Mutating a minibinder against bacterial PhnG

Target, the phosphonate C-P lyase system protein PhnG: MNKLSRGERSELLAATDPDLLTAMGDLCLQGIDNPEIITGPQVGTVVLTLREPIEEKRFHLGEVLATKTEVMHRGTQGWALLMGDNPIASLAAAICDAEIEAGGPYAADVEMLLGETTQKIQNQRAAEWQELSETIVNFEAIE

Starting design, a 64-residue minibinder: QLSFAALQRLFPGLEIEFRPFPPSPSEEEAEEALEEARSSRGSAIEEMALEAYLAEIRRRRRRR

Co-folded model of the target and the binder:
Amino acid sequence: MNKLSRGERSELLAATDPDLLTAMGDLCLQGIDNPEIITGPQVGTVVLTLREPIEEKRFHLGEVLATKTEVMHRGTQGWALLMGDNPIASLAAAICDAEIEAGGPYAADVEMLLGETTQKIQNQRAAEWQELSETIVNFEAIE
Amino acid sequence: QLSFAALQRLFPGLEIEFRPFPPSPSEEEAEEALEEARSSRGSAIEEMALEAYLAEIRRRRRRR
Repeated sequence: MNKLSRGERSELLAATDPDLLTAMGDLCLQGIDNPEIITGPQVGTVVLTLREPIEEKRFHLGEVLATKTEVMHRGTQGWALLMGDNPIASLAAAICDAEIEAGGPYAADVEMLLGETTQKIQNQRAAEWQELSETIVNFEAIE
Repeated sequence: QLSFAALQRLFPGLEIEFRPFPPSPSEEEAEEALEEARSSRGSAIEEMALEAYLAEIRRRRRRR
């Protein structure tokens, strides 16, 4: 796919190495004033609830530590929700999101970084599934 | 390296809700961290994050 959707971009940013995100965020700010921060960075939890499709029962799966940031960068809103206590990376991710959306001078550089992340995501999905199943989702045994 | 989008694709019917914590480091701890970041010529992103954090702490104190 030659162009990422906003949602695909958000997924890739969330999966990108935090140090690489921070360096890319710093690049996106070169030569301009700092962006306006709309929200955060805020550390908190994401509450996970699964709606069972047959009887529509809701099961609390757990809560995951996360960091949310929203900015206005180059006149464009950017946002990120990253797992973990990651305020610096979350802010960088929100700036990178807006950089691409605005078509800024470093949008191509951000897209290249996300391409590298795409490869990592595909290779790691099976491992993440196995770990998630063992750690977070075992509610069928509870019922 | 899980992401919330990946989880939502794997579990149709997964609902997520973000609930922020109140700021936890003290104003003094945040001020010290900001000064260290500025003196080390570190990341502009790091300085922004600390400045935003301080602004939120101070904003909450003014509402009292």

The site had two parts. Binder residues G13 to F21 paired through their backbone with the target strand running from V43 to R51, while binder F4 lay against the neighboring sheet. The binder's third helix set I45, M48 and A49 against a patch that included target G25, I37, I88 and L91. Nothing was measured: all structures and effects on binding are a model's predictions. Each design was built on and compared with the best so far, the incumbent, and mutations always name binder residues.

1. F11->I with E15->D was predicted to leave the complex about as stable as before. Binder residue 11, in a loop, only grazed target L50 with either side chain. On the binder strand, the shorter D15 lost the salt bridge to target R58 but kept the backbone hydrogen bond to T49, suggesting that the charge pair mattered little. The starting design remained the incumbent.

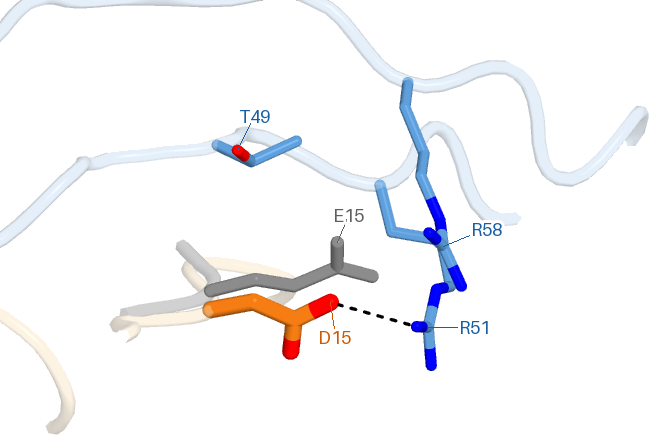
Binder E15->D beside target T49, R51 and R58, with the old side chain gray, the new one orange and target residues blue. These views use one predicted model apiece and draw its polar contacts as dashes; the description keeps to bonds found in a majority of the models.

2. L2->N with R9->T made no appreciable difference to predicted stability. Near the binder's N-terminus, N2 exchanged leucine's contact with target M83 for one with L81 and a backbone hydrogen bond to S10, and binder S3 paired with target L81. In the first helix, T9 gave up both a salt bridge to target E11 and an unfavorable approach to R125. Gains and losses may have cancelled, and neither mutation was kept.

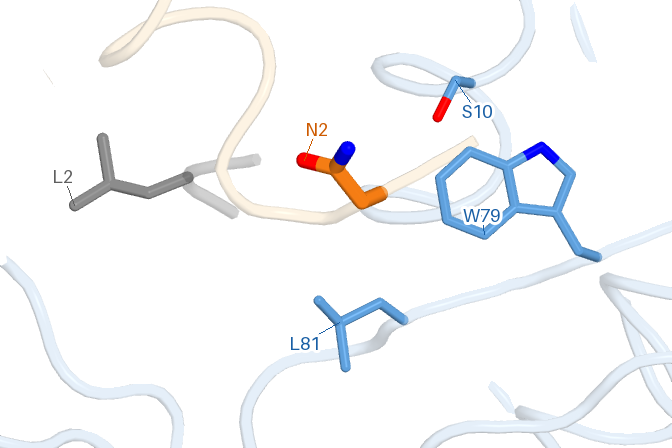
Binder L2->N near target S10, W79 and L81, with the old binder laid onto the new pose.

3. For F11->Y with E15->T, the prediction was essentially unchanged stability. Binder Y11 made no lasting target contact. T15 lost the salt bridge to target R58, but retained the strand pairing with T49 and added a hydrogen bond to that residue's backbone. An acid seemed dispensable here, and the incumbent stood.

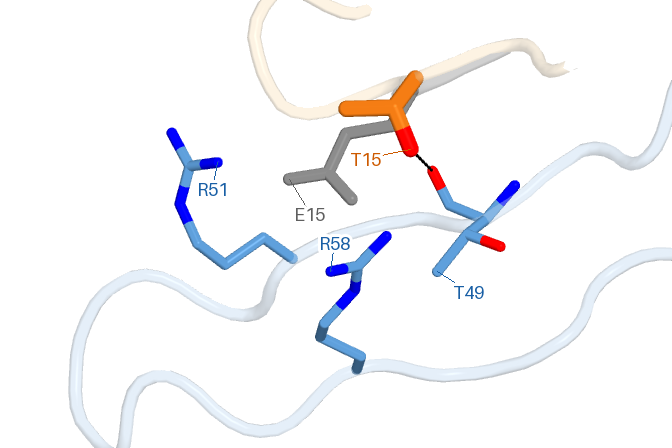
Binder E15->T beside target T49, R51 and R58.

4. P20->L with E46->Y was predicted to destabilize the complex and was dropped. Binder P20 had rested against target Q42 at the end of the strand, and E46, in the third helix, against target I88. The variant could not be placed reliably, so there were no new contacts to show which mutation was responsible.

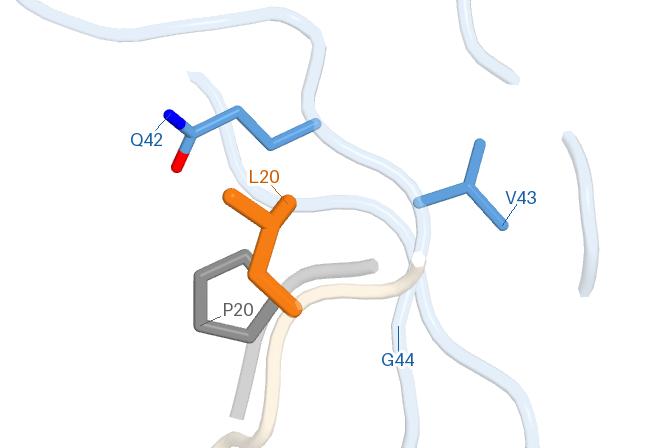
Binder P20->L near target Q42, V43 and G44.

5. Combining L14->M and E15->D had a neutral predicted effect, leaving the incumbent in place. On the binder strand, methionine took over leucine's hydrophobic contact with target L48. D15 kept its backbone bond to target T49 and this time formed salt bridges with both R51 and R58. Aspartate had now given similar outcomes with and without those bridges, perhaps because charge pairs compete with water.

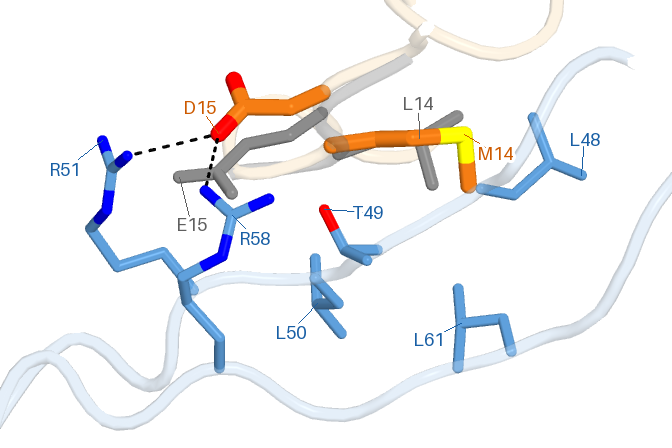
Binder E15->D and L14->M with target L48, T49, L50, R51, R58 and L61.

6. L2->R with F21->L was predicted to stabilize the complex, and this design became the incumbent. Binder R2 only brushed target M83, against which leucine had packed. Just past the binder strand, L21 preserved the backbone bond to target V43 and the contact with G44, but gave up phenylalanine's packing against V43, T45 and L65. Binder F18 also lost touch with target A66. These thinner contacts did not explain the gain, and neither mutation could be credited alone.

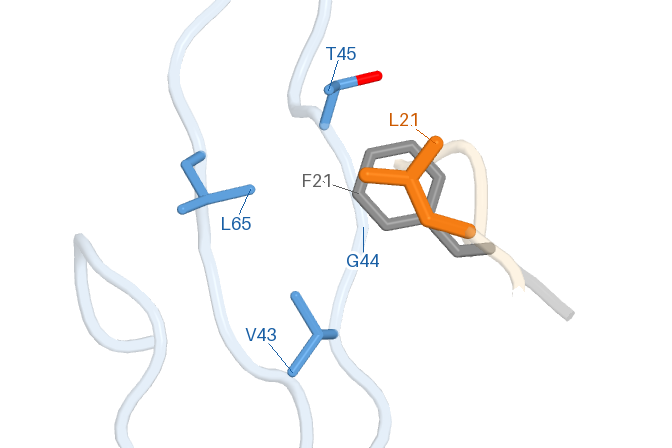
Binder F21->L beside target V43, G44, T45 and L65.

7. Predicted stability held roughly level with A33->L and I45->L, and neither was retained. Binder position 33, in the second helix, made no steady target contact before or after. In the third helix, L45 still met target G25, D26, L91 and A92 and reached T22, while losing L29, I88, I95 and the backbone bond to D26. This largely nonpolar patch apparently accepted a differently branched aliphatic side chain.

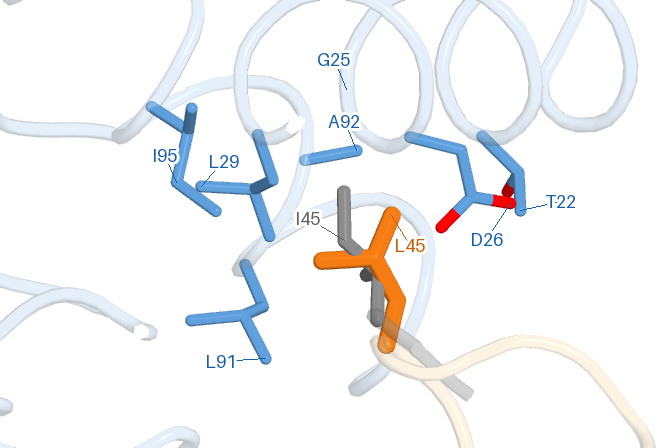
Binder I45->L among target T22, G25, D26, L29, L91, A92 and I95.

8. I45->Y with A49->W was predicted to destabilize the complex severely and was discarded. Binder I45 had nestled between target helices, with A49, a turn further on, against target I88. No dependable binding mode emerged for the variant. Large aromatic rings plausibly crowded this close helix contact, though their separate effects were unknown.

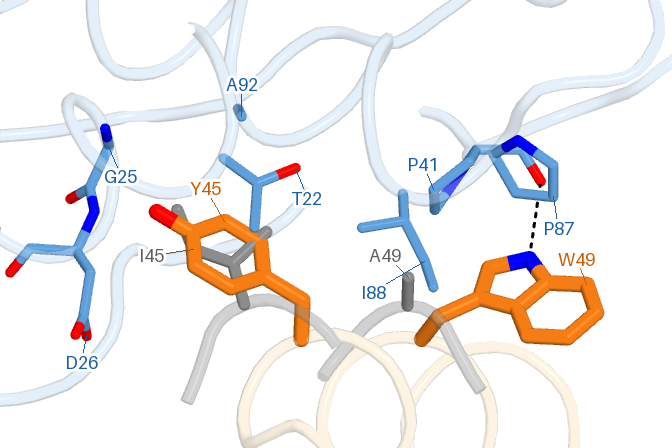
Binder I45->Y and A49->W near target T22, G25, D26, P41, P87, I88 and A92.

9. The pair A5->L and L21->E was predicted to destabilize the complex, so the incumbent stayed. In the binder's first helix, L5 packed against target E11, which alanine had only skimmed. E21 maintained the backbone bond to target V43 but lost the contact with G44 that both leucine and phenylalanine had made. A carboxylate may have suited that spot poorly, although a cost from L5 could not be excluded.

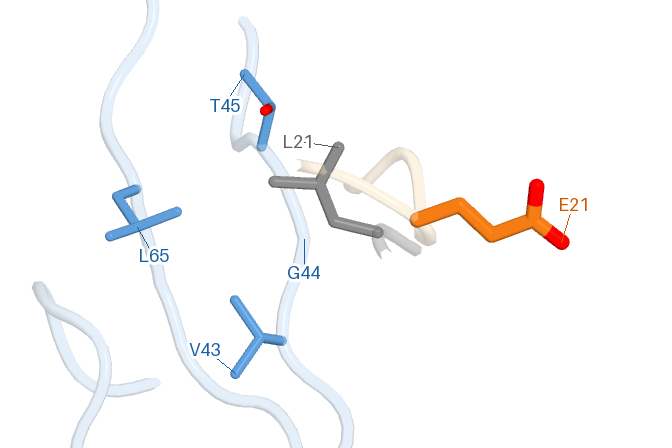
Binder L21->E beside target V43, G44, T45 and L65.

10. With G13->A and F18->K, the model predicted a destabilized complex, and both were dropped. Binder A13, in the loop entering the strand, kept the backbone bond to target R51 and added contact with L50. On the strand, F18 had spread across target Q42, V43, G44, K68 and L81, whereas lysine retained only L81. Losing the ring's broad cover, and bringing a positive charge near target K68, seemed the likelier cause.

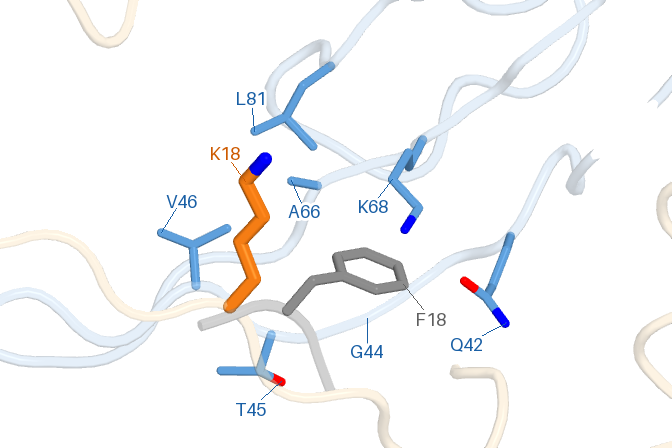
Binder F18->K with target Q42, G44, T45, V46, A66, K68 and L81.

11. R19->H with P20->T was predicted neither to stabilize nor to destabilize the complex noticeably, and was not carried forward. Binder H19 reproduced arginine's backbone bond to target T45 and its packing against V47, while T20 replaced proline against target Q42. This end of the strand evidently did not require arginine or proline to hold its register.

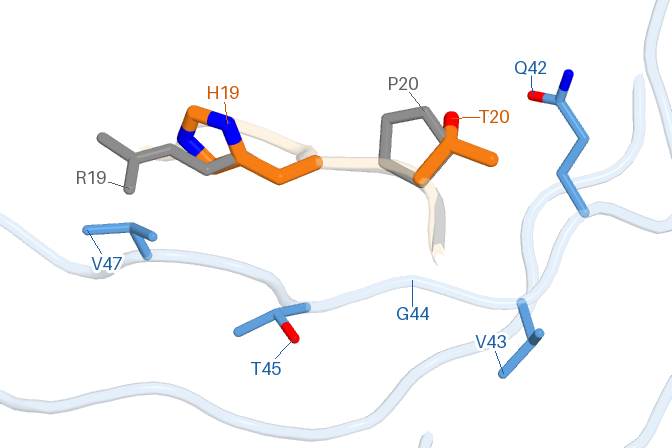
Binder R19->H and P20->T along target Q42, V43, G44, T45 and V47.

12. F4->R with Y53->F was predicted to destabilize the complex, and the incumbent was retained. Binder F4 had covered target V46, L48, V64, A66, L81 and M83, but arginine found no stable contact. In the third helix, F53 packed against target P87, whereas tyrosine had only grazed P41, V43 and D85. The loss most plausibly came from withdrawing an aromatic ring from the hydrophobic face of the target sheet.

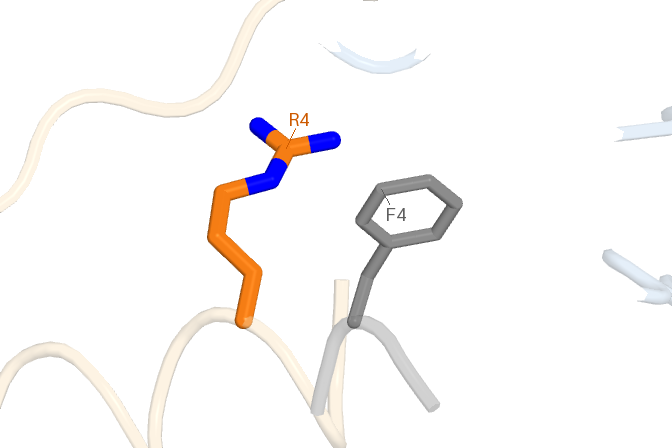
Binder F4->R, with the old binder laid onto the new pose and no target residue close enough to draw.

13. S43->N with I45->S brought a large predicted destabilization of the complex and was rejected. Binder S43, in the loop before the third helix, had hydrogen bonded to target D26, beside the hydrophobic contacts of I45. The variant's position on the target was uncertain. Serine would offer little to target L91 and A92, and asparagine might have disturbed the bond to D26.

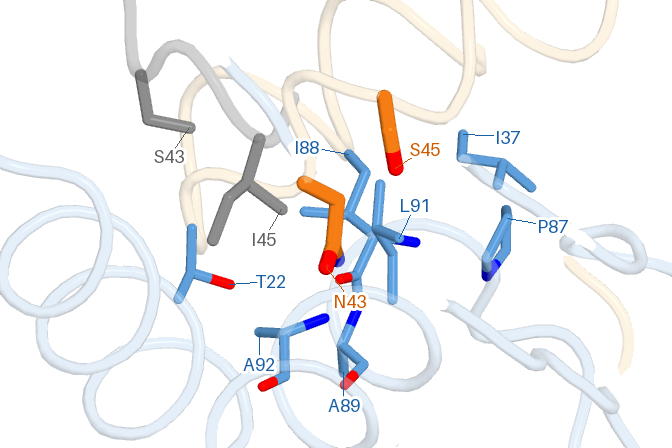
Binder I45->S and S43->N laid onto the earlier design's pose, near target T22, I37, P87, I88, A89, L91 and A92.

14. Together, F18->Y and A49->I were predicted to destabilize the complex sharply, and neither was kept. The model found no trustworthy arrangement to replace the contacts of binder F18 with the target sheet and binder A49 with target I88. The added hydroxyl might have been hard to accommodate, or isoleucine too bulky for the helix contact. Both replacements of A49 had been larger and fared badly, but each came with another mutation.

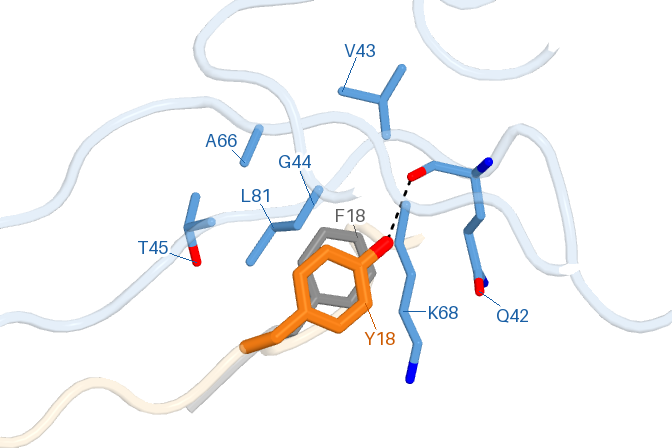
Binder F18->Y with target Q42, V43, G44, T45, A66, K68 and L81.

15. I45->D with A52->E was predicted to destabilize the complex greatly and was set aside. Both lay in the binder's third helix, where A52 had lightly touched target I37, G40 and P41. Without a credible docked structure, the cause could only be inferred. Aspartate at 45 would put a charge among nonpolar residues and beside the like-charged target D26, and glutamate at 52 might have lacked room.

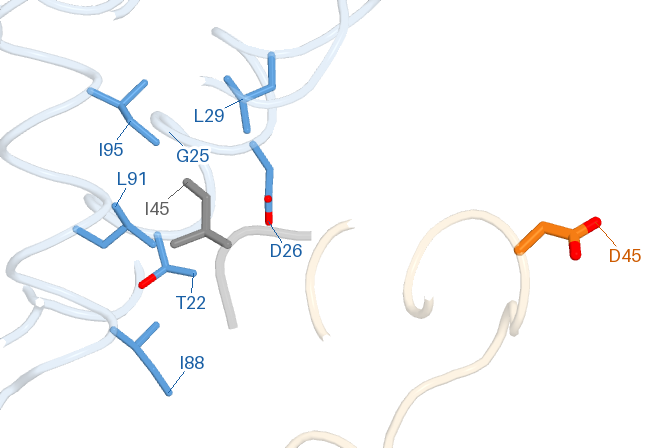
Binder I45->D laid onto the earlier design's pose, among target T22, G25, D26, L29, I88, L91 and I95.

16. I45->V with Y53->I was predicted to stabilize the complex greatly, making this design the incumbent. Binder V45 kept the packing against target G25, D26, L91 and A92 and the backbone bond to D26, while relinquishing L29, I88 and I95. Binder I53 settled against target P87 in place of tyrosine's glancing contacts. Smaller aliphatic side chains may have let the helix seat more comfortably. F53 had also reached P87, however, in a design that fared worse, and neither mutation was tested alone.

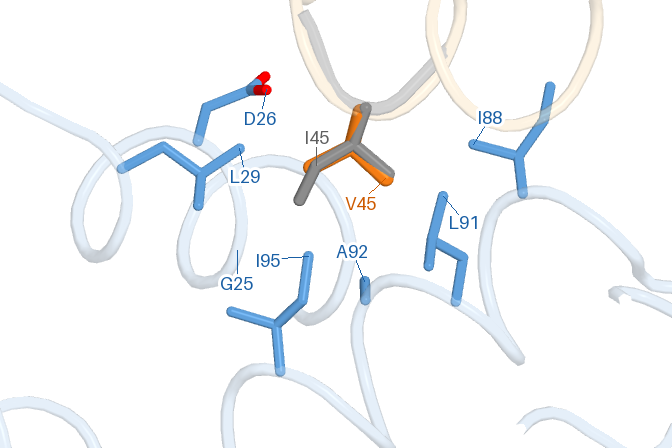
Binder I45->V among target G25, D26, L29, I88, L91, A92 and I95.

That last design was the best overall. It carried L2->R, F21->L, I45->V and Y53->I, had a confidently modelled interface, and was predicted to form a far more stable complex than the starting design.

Final design: QRSFAALQRLFPGLEIEFRPLPPSPSEEEAEEALEEARSSRGSAVEEMALEAILAEIRRRRRRR

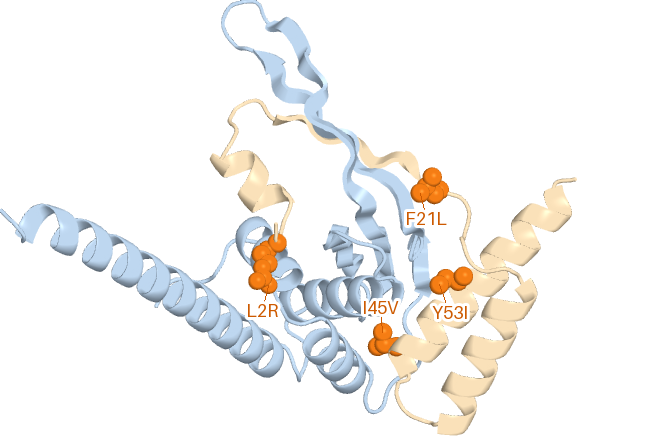
The final complex, with the target pale blue, the binder pale orange and side chains that differ from the start shown as orange spheres.

For this target, the predictions favored a binder strand paired with target V43, T45, V47, T49 and R51, with phenylalanines at binder positions 4 and 18 covering the sheet around target L81. Binder positions 11, 14, 15, 19 and 20 tolerated some variation, and salt bridges from position 15 appeared optional. Position 21 did best with leucine against target G44.

In the binder's third helix, the predictions favored valine, isoleucine or leucine at 45 against target G25, L91 and A92, with valine in the best design. That design also had binder S43 bonded to target D26, M48 against target I37 and L91, a small A49 against target I88, and I53 against target P87. The changes to avoid, judged only from paired mutations, were charges at binder 4, 18 or 21, polar or aromatic residues at 45, and added bulk at 49.